# Antibody mutations at the surface of acyl carrier protein

The binder, an antibody Fv, covers a mostly helical patch of acyl carrier protein where hydrophobic side chains lie among acidic ones. All structures and binding effects here come from computation rather than measurement.

Target: MFETVKNLLVEELQVNADDVTADAELSSDLGINSIELADLVMLCEEKYNLEISDDDIHKFVTVGDVVTYLEGHAN

Starting design: VH: EVQLVQSGAEVKKPGSSVKVSCKASGGIVSKDYISWVRQAPGQGLEWMGVIVLRFGMTNYAQKFQGRVTITADESTSTAYMELSSLRSEDTAVYYCARLNRRAGIFDSWGQGTLVTVSS VL: NFMLTQPHSVSESPGKTVTISCTRSSGSSVIPSVQWYQQRPGSAPTTVIYENSKRASGVPDRFSGSIDSSSNSASLTISGLKTEDEADYYCQSQDTPNSLYVFGGGTKLTVL

Predicted structure:
């Protein structure tokens, strides 16, 4: 799951692959703004056929938070 | 097709605020990104900012940061642009446009709303 | 951030070919995906070209787009020029990392 999220960040959001770690913060470490976070969320929803709530999105601080969420909800 | 219908023309005094609405219909509009673009008389197009309707997340052009607020009501598929501390230079036609984030294209435009700021 | 520079105006006779340039101000950067819009007086813009060279639905094949990475520029070419092509034309691109969108200054096309 981590490699899948990393590939989304690198390929779709143009994040530097060397910066992507589980502890990396989406905003402060990777430079992801709110619009790009919305992009990421909707890409994940499409890929995994999910609906991610606004409350759950607010919990996405690090790459690891996104990985953990997807591992718990994706088939 | 997404269709965008904007609120009517407004006349404002300097120092006041204006709020323009943009109602989207057709297609899947809840996941749409709506941008605001303005055009002063005889001038070019100027991007102001964007909102994603579903989440209300925004990004603004640096020039308008602190004066523009873009909001949305997902339940009515309506975006709003509020511009504060109006000056005569803010006289323009204000457009909303659907943004396709993947292609970077503004593929549907509202009819435009003329805002006139006169002293 | 960057700017997109277009000529203020171009003119050409019916049946001829016109090219409208769009140059990114940053000399070493590759110009990203470029869109072109047509705007008639009193109307909202409409898409002509997207993703550098793809025509929007209903746009005649005499409209074409290209990019030149060596000059950091894009071009809109209209062949077989018709009087109904008289309009303002805008290029547009984006700064993807910052989610910013930039329009060129616009070009008034006159068909003489």
């Amino acid at each position: 799951m981590f490699e899948t999220v990393k590939n989304l960040l690198v390929e779709e959001l143009q994040v530097n692959a060397d910066d992507v770690t589980a502890d990396a913060e989406l905003s402060s470490d990777l430079g992801i703004n709110s619009i790009e976070l919305a992009d990421l969320v909707m890409l994940c929803e499409e890929k995994y056929n999910l609906e991610i709530s606004d409350d759950d999105i607010h919990k996405f601080v690090t790459v690891g938070d996104v990985v953990t969420y997807l591992e718990g909800h994706a088939n | 097709e997404v269709q965008l219908v904007q609120s009517g023309a407004e006349v404002k005094k300097p120092g006041s605020s204006v709020k323009v609405s943009c109602k989207a219909s057709g297609g899947i509009v809840s996941k749409d990104y709506i941008s605001w673009v303005r055009q002063a008389p005889g001038q070019g197009l100027e991007w102001m900012g964007v909102i994603v309707l579903r989440f209300g997340m925004t990004n603004y052009a640096q020039k308008f940061q602190g004066r523009v607020t873009i909001t949305a009501d997902e339940s009515t598929s309506t975006a709003y642009m509020e511009l504060s501390s109006l000056r005569s230079e803010d006289t323009a036609v204000y457009y909303c446009a659907r943004l396709n984030r993947r292609a970077g294209i503004f593929d549907s435009w509202g009819q435009g709303t003329l805002v006139t700021v006169s002293s | 951030n960057f700017m997109l520079t277009q000529p203020h105006s171009v003119s050409e006779s019916p049946g001829k070919t016109v090219t409208i340039s769009c140059t990114r101000s940053s000399g070493s950067s590759v110009i990203p995906s470029v869109q072109w819009y047509q705007q008639r007086p009193g109307s909202a813009p409409t898409t002509v070209i997207y993703e550098n060279s793809k025509r929007a639905s209903g746009v005649p094949d005499r409209f074409s787009g290209s990019i030149d990475s060596s000059s950091n520029s894009a071009s809109l070419t209209i062949s077989g020029l018709k009087t109904e092509d008289e309009a303002d034309y805008y290029c547009q691109s984006q700064d993807t990392p910052n989610s910013l969108y930039v329009f060129g200054g616009g070009t008034k096309l006159t068909v003489l």

Residues are numbered sequentially along each chain, not by an antibody scheme. Each candidate is made from, and compared with, the best design so far, called the reference.

1. Heavy-chain F55, in CDR-H2, rests against target A38, V41, M42 and I57, while heavy-chain R101, in CDR-H3, touches target I35 and pairs with D39. Can you tell me if F55V/R101S compromises binding? Prediction: Yes, severely. No reliable bound structure emerges. Shrinking a hydrophobic contact and removing a salt bridge could each contribute.

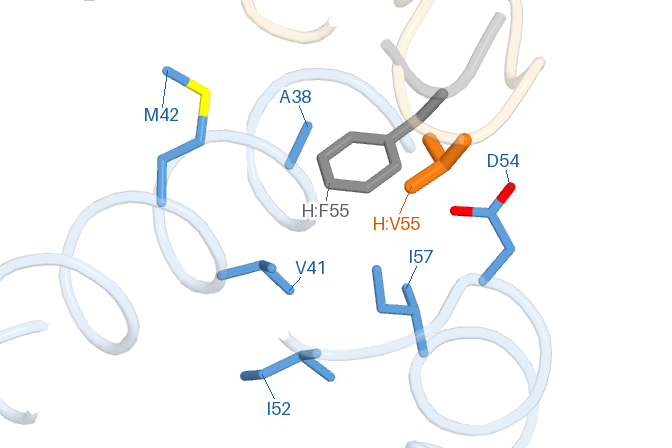
Heavy-chain F55V near target A38, V41, M42 and I57, with the old side chain gray, the new one orange and target residues blue. In every panel, a dashed line is a polar contact in that particular model; the text follows the consensus of the predictions, so the two can differ.

2. Heavy-chain M57, in CDR-H2, lies on target S34, L37 and A38, and light-chain T96, in CDR-L3, grazes target E36. Does M57L/T96H weaken the interaction? Prediction: No, it is essentially unaffected, and the reference stays. Leucine keeps only target S34, histidine meets target Q14, and heavy-chain R54 and F55 gain contacts with target D54. Gains and losses may cancel.

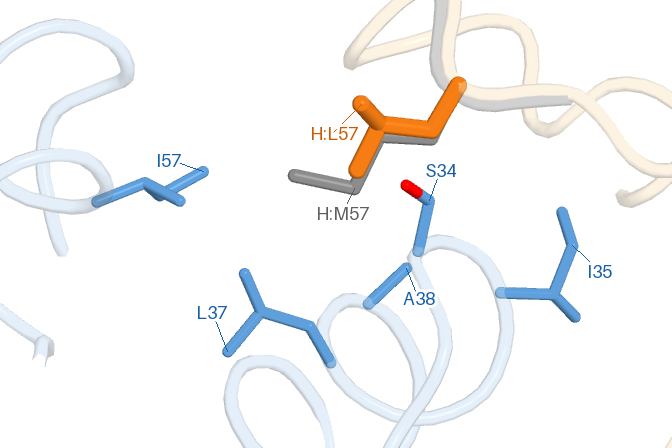
Heavy-chain M57L beside target S34, L37 and A38.

3. Heavy-chain R54, in CDR-H2, forms a salt bridge with target E45 and a hydrogen bond to the target I52 backbone. Is it correct that heavy-chain R54H/M57Q, which also replaces the methionine on target S34, L37 and A38, outperforms the reference? Prediction: Incorrect; it underperforms. Histidine only brushes target I52 and D54, and glutamine hydrogen-bonds to target S34 but leaves L37 and A38. The lost charge pair probably matters, though its effect is not isolated.

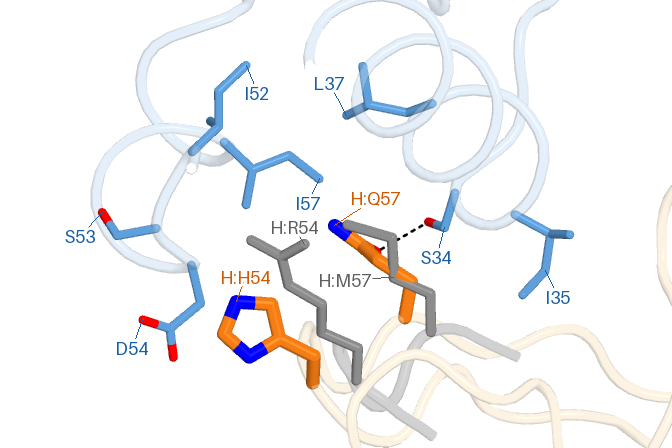
Heavy-chain R54H/M57Q with target S34, L37, I52 and D54.

4. Heavy-chain K31, in CDR-H1, touches target M42, as does heavy-chain F55 within its hydrophobic patch. Does K31Q/F55I compromise binding? Prediction: Yes, modelled binding is weaker. Glutamine keeps target M42 and hydrogen-bonds to E45, while isoleucine holds target A38, V41 and I57 but loses M42. A branched side chain may cover this patch less fully than a ring.

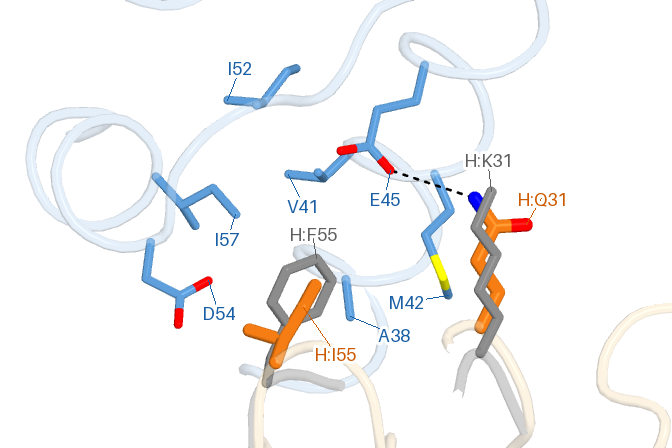
Heavy-chain K31Q/F55I with target A38, V41, M42, E45 and I57.

5. Heavy-chain D32, in CDR-H1, has no stable target contact, and light-chain N98, in CDR-L3, skims target N33. Does D32L/N98L weaken the interaction? Prediction: No, it is expected to tighten, and this candidate becomes the reference. Heavy-chain L32 also lacks stable contact, light-chain L98 grazes target E36, and heavy-chain F55 adds target D54. These contacts explain little, though removing a negative charge near an acidic target may help.

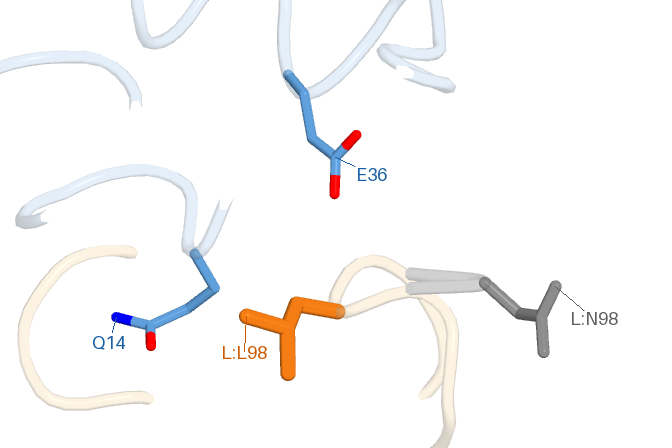
Light-chain N98L near target Q14 and E36, with the old binder laid onto the new pose.

6. Heavy-chain S30, in CDR-H1, lightly touches target M42, and light-chain L98 grazes target E36. Is it correct that S30R/L98Y outperforms the reference? Prediction: Incorrect; it is on par and is not kept. Arginine pairs with target E51, and tyrosine skims target N33. Heavy-chain K31 gains a salt bridge to target E45 as heavy-chain R102 loses one to target E46, so the rearranged charge pairs seem to bring no net benefit.

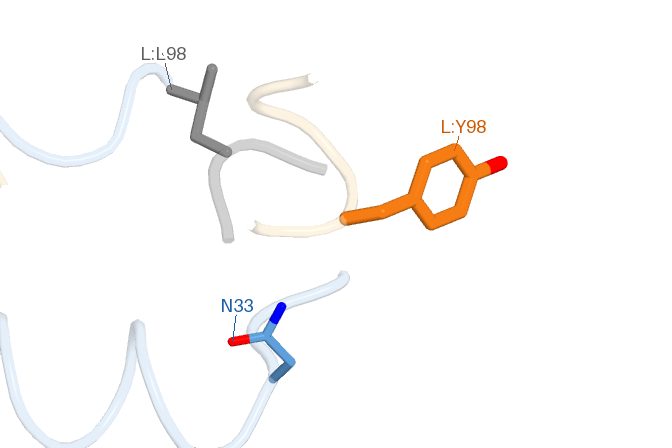
Light-chain L98Y near target N33, with the old binder laid onto the new pose.

7. Heavy-chain R54 holds target E45 and the I52 backbone, while light-chain L98 sits at the edge of target E36. Can you tell me if R54W/L98F compromises binding? Prediction: Yes, greatly. Tryptophan lies on target A38, V41 and M42, heavy-chain F55 loses target M42, and the new phenylalanine merely brushes target N33. Tryptophan may compete with its neighbour for the hydrophobic patch, and a new bridge from heavy-chain K31 to target E45 apparently cannot compensate.

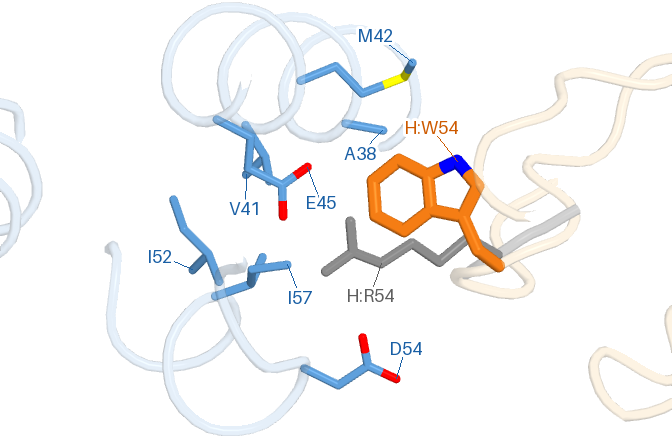
Heavy-chain R54W among target A38, V41, M42 and E45.

8. Heavy-chain F55 covers target A38, V41, M42, D54 and I57, and light-chain S99, in CDR-L3, touches target I35. Does F55N/S99I weaken the interaction? Prediction: Yes, sharply. The complex cannot be modelled with confidence. Polar asparagine probably suits the largely hydrophobic patch poorly, and isoleucine may crowd the space that serine occupies.

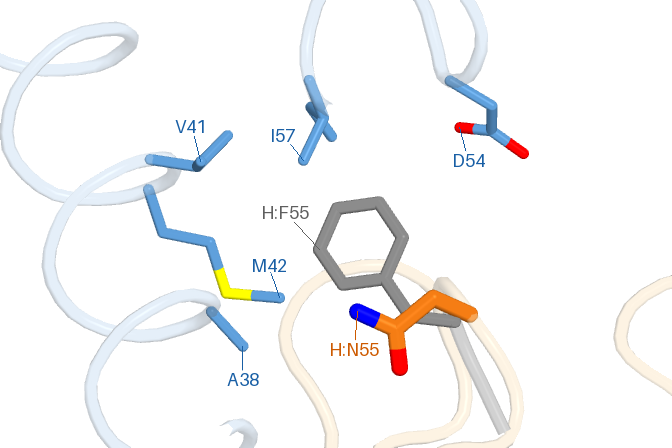
Heavy-chain F55N near target A38, V41, M42 and I57, with the variant laid onto the earlier design's pose.

9. Heavy-chain Y33, in CDR-H1, lies against target I35 and M42 and hydrogen-bonds to both side chain and backbone of target D39. Light-chain L98 grazes target E36. Is it correct that Y33N/L98K outperforms the reference? Prediction: Incorrect; it falls far behind. No dependable pose is found. Asparagine can form hydrogen bonds, but probably lacks tyrosine's reach and packing surface.

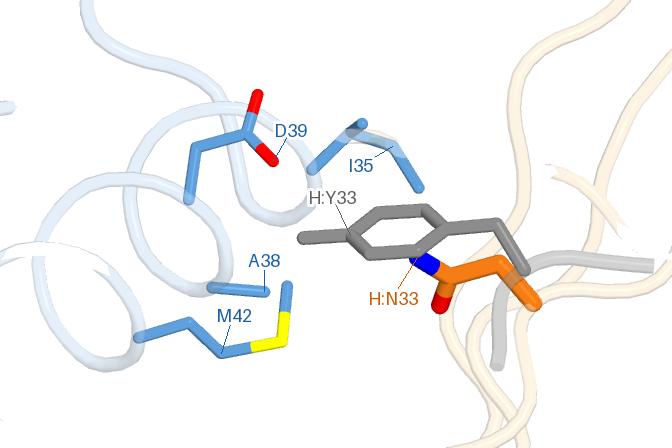
Heavy-chain Y33N with target I35, A38, D39 and M42.

10. Heavy-chain Y33 engages target I35, D39 and M42, and light-chain S99 also meets target I35. Does Y33R/S99F compromise binding? Prediction: Yes, by a wide margin. The new contacts are too uncertain to describe. Arginine might seem a natural partner for target D39, but charge may be no substitute for the ring, and the bulky phenylalanine could also be responsible.

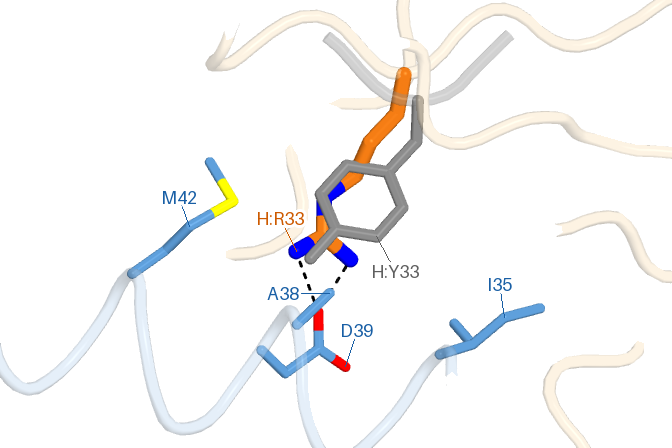
Heavy-chain Y33R beside target I35, D39 and M42.

11. Heavy-chain R54 contacts target E45 and the I52 backbone, whereas heavy-chain I105, in CDR-H3, makes no lasting target contact. Does R54K/I105A weaken the interaction? Prediction: No, the modelled interaction tightens, and this becomes the reference. Lysine keeps the salt bridge without the backbone bond, and alanine makes no lasting contact either. Heavy-chain F55 loses target A38 and D54, and heavy-chain R102 loses target E46. The preserved charge may explain why lysine is tolerated, but the contacts do not explain the gain.

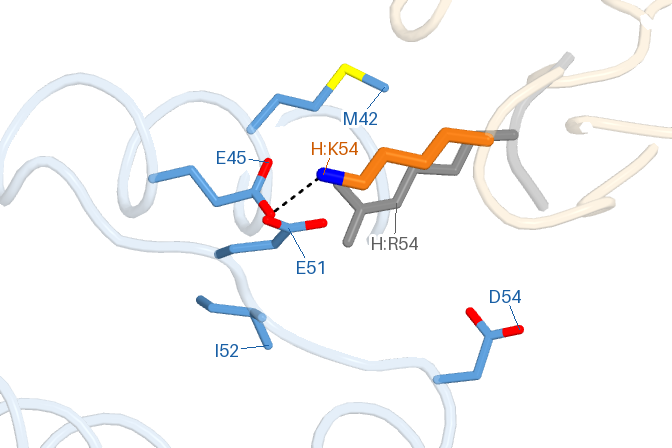
Heavy-chain R54K near target E45, E51, I52 and D54.

12. Heavy-chain V50, in CDR-H2, and light-chain S99 both touch target I35, and the serine also hydrogen-bonds to target N33. Is it correct that V50A/S99N outperforms the reference? Prediction: Incorrect; it does far worse. Alanine scarcely reaches target I35, and asparagine bonds to target E36 instead. Heavy-chain N59 also loses target I35, and heavy-chain T58 its backbone bond to target S34. Two modest changes seem to loosen a whole cluster of contacts.

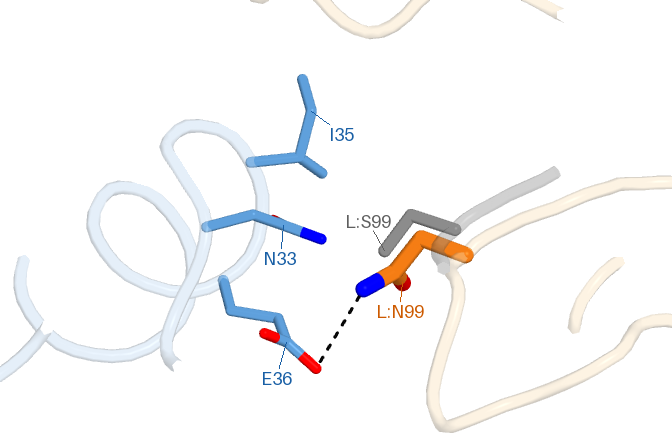
Light-chain S99N with target N33, I35 and E36.

13. Heavy-chain Y33 meets target I35, D39 and M42, and heavy-chain F55 meets target V41, M42 and I57. Can you tell me if Y33L/F55L compromises binding? Prediction: Yes, drastically. The binder has no convincing placement. Leucine preserves hydrophobicity, so the flat rings, the tyrosine hydroxyl or both probably matter.

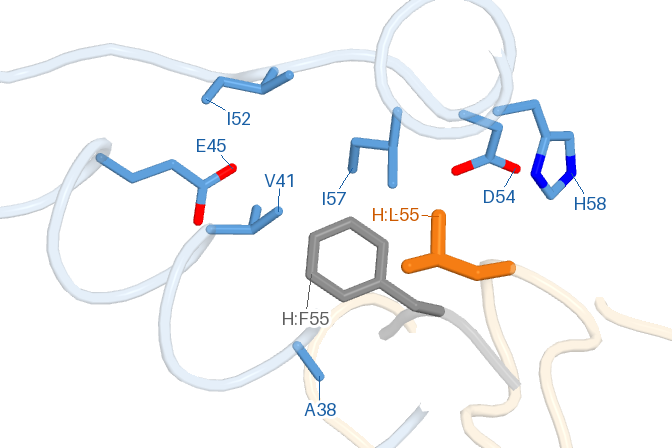
Heavy-chain F55L near target A38, V41, I52 and I57.

14. Heavy-chain M57 spans target S34, L37 and A38, and light-chain T96 skims target E36. Does M57I/T96S weaken the interaction? Prediction: No, it is about the same, and the reference stands. Isoleucine touches target S34 and I35, while serine grazes target N33 and E36. Heavy-chain Y33 and V50 lose target I35, and heavy-chain T58 loses its bond to target S34. The new isoleucine contact may offset this, along with heavy-chain F55 regaining target D54.

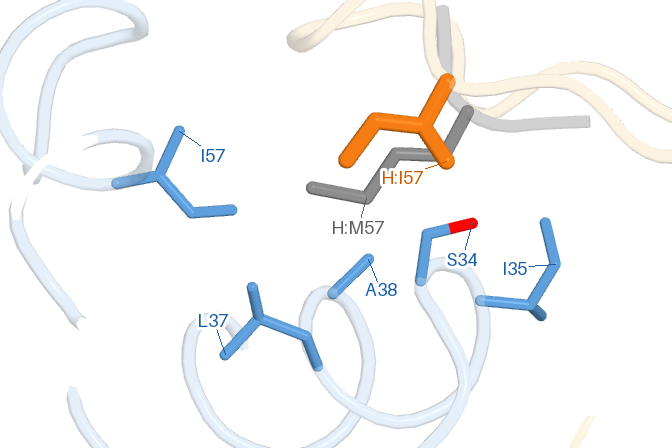
Heavy-chain M57I beside target S34, I35, L37 and A38.

15. Heavy-chain Y33 rests on target I35 and M42 and bonds to D39, while light-chain T96 only brushes target E36. Is it correct that Y33S/T96P outperforms the reference? Prediction: Incorrect; it underperforms badly. No trustworthy complex results. Serine is probably too short to replace tyrosine, and proline may also distort CDR-L3.

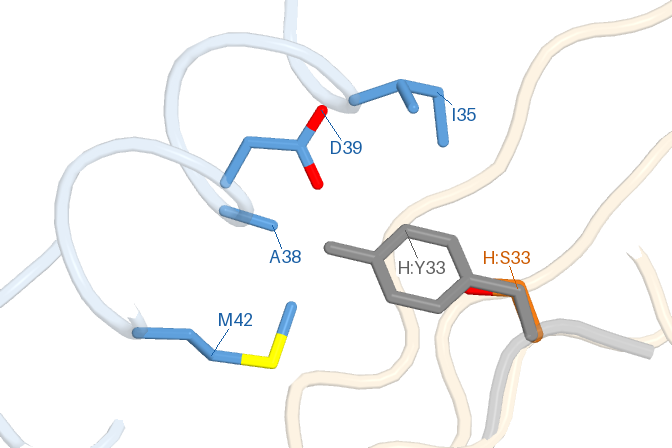
Heavy-chain Y33S with target I35, A38, D39 and M42.

The best design overall is candidate 11, carrying heavy-chain D32L/R54K/I105A and light-chain N98L. It is predicted to bind far better than the start, with moderate confidence in its interface.

Final design: VH: EVQLVQSGAEVKKPGSSVKVSCKASGGIVSKLYISWVRQAPGQGLEWMGVIVLKFGMTNYAQKFQGRVTITADESTSTAYMELSSLRSEDTAVYYCARLNRRAGAFDSWGQGTLVTVSS VL: NFMLTQPHSVSESPGKTVTISCTRSSGSSVIPSVQWYQQRPGSAPTTVIYENSKRASGVPDRFSGSIDSSSNSASLTISGLKTEDEADYYCQSQDTPLSLYVFGGGTKLTVL

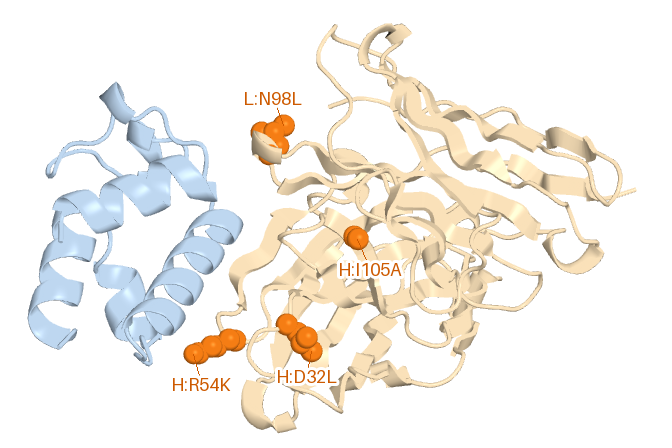
The whole final complex, with the target pale blue, the binder pale orange and side chains that differ from the start as orange spheres.

What, then, does this target want? The predictions favor two heavy-chain aromatics: Y33, covering target I35 and M42 while bonding to D39, and F55, covering target V41, M42 and I57. Around them they favor positive side chains, with heavy-chain K54, R101 and R102 paired to target E45, D39 and E12, respectively. They also favor enclosing target I35 with compact residues, including heavy-chain V50 and N59 and light-chain S99. Heavy-chain position 57 is more forgiving, accepting methionine, leucine or isoleucine.

The predictions argue against replacing either aromatic, giving up the positive charge at heavy-chain position 54, or stripping contacts from target I35 without replacing them. Extra salt bridges do not necessarily help, and both improvements include a mutation with no stable target contact. Because every candidate changes two residues, each single-position preference remains an inference.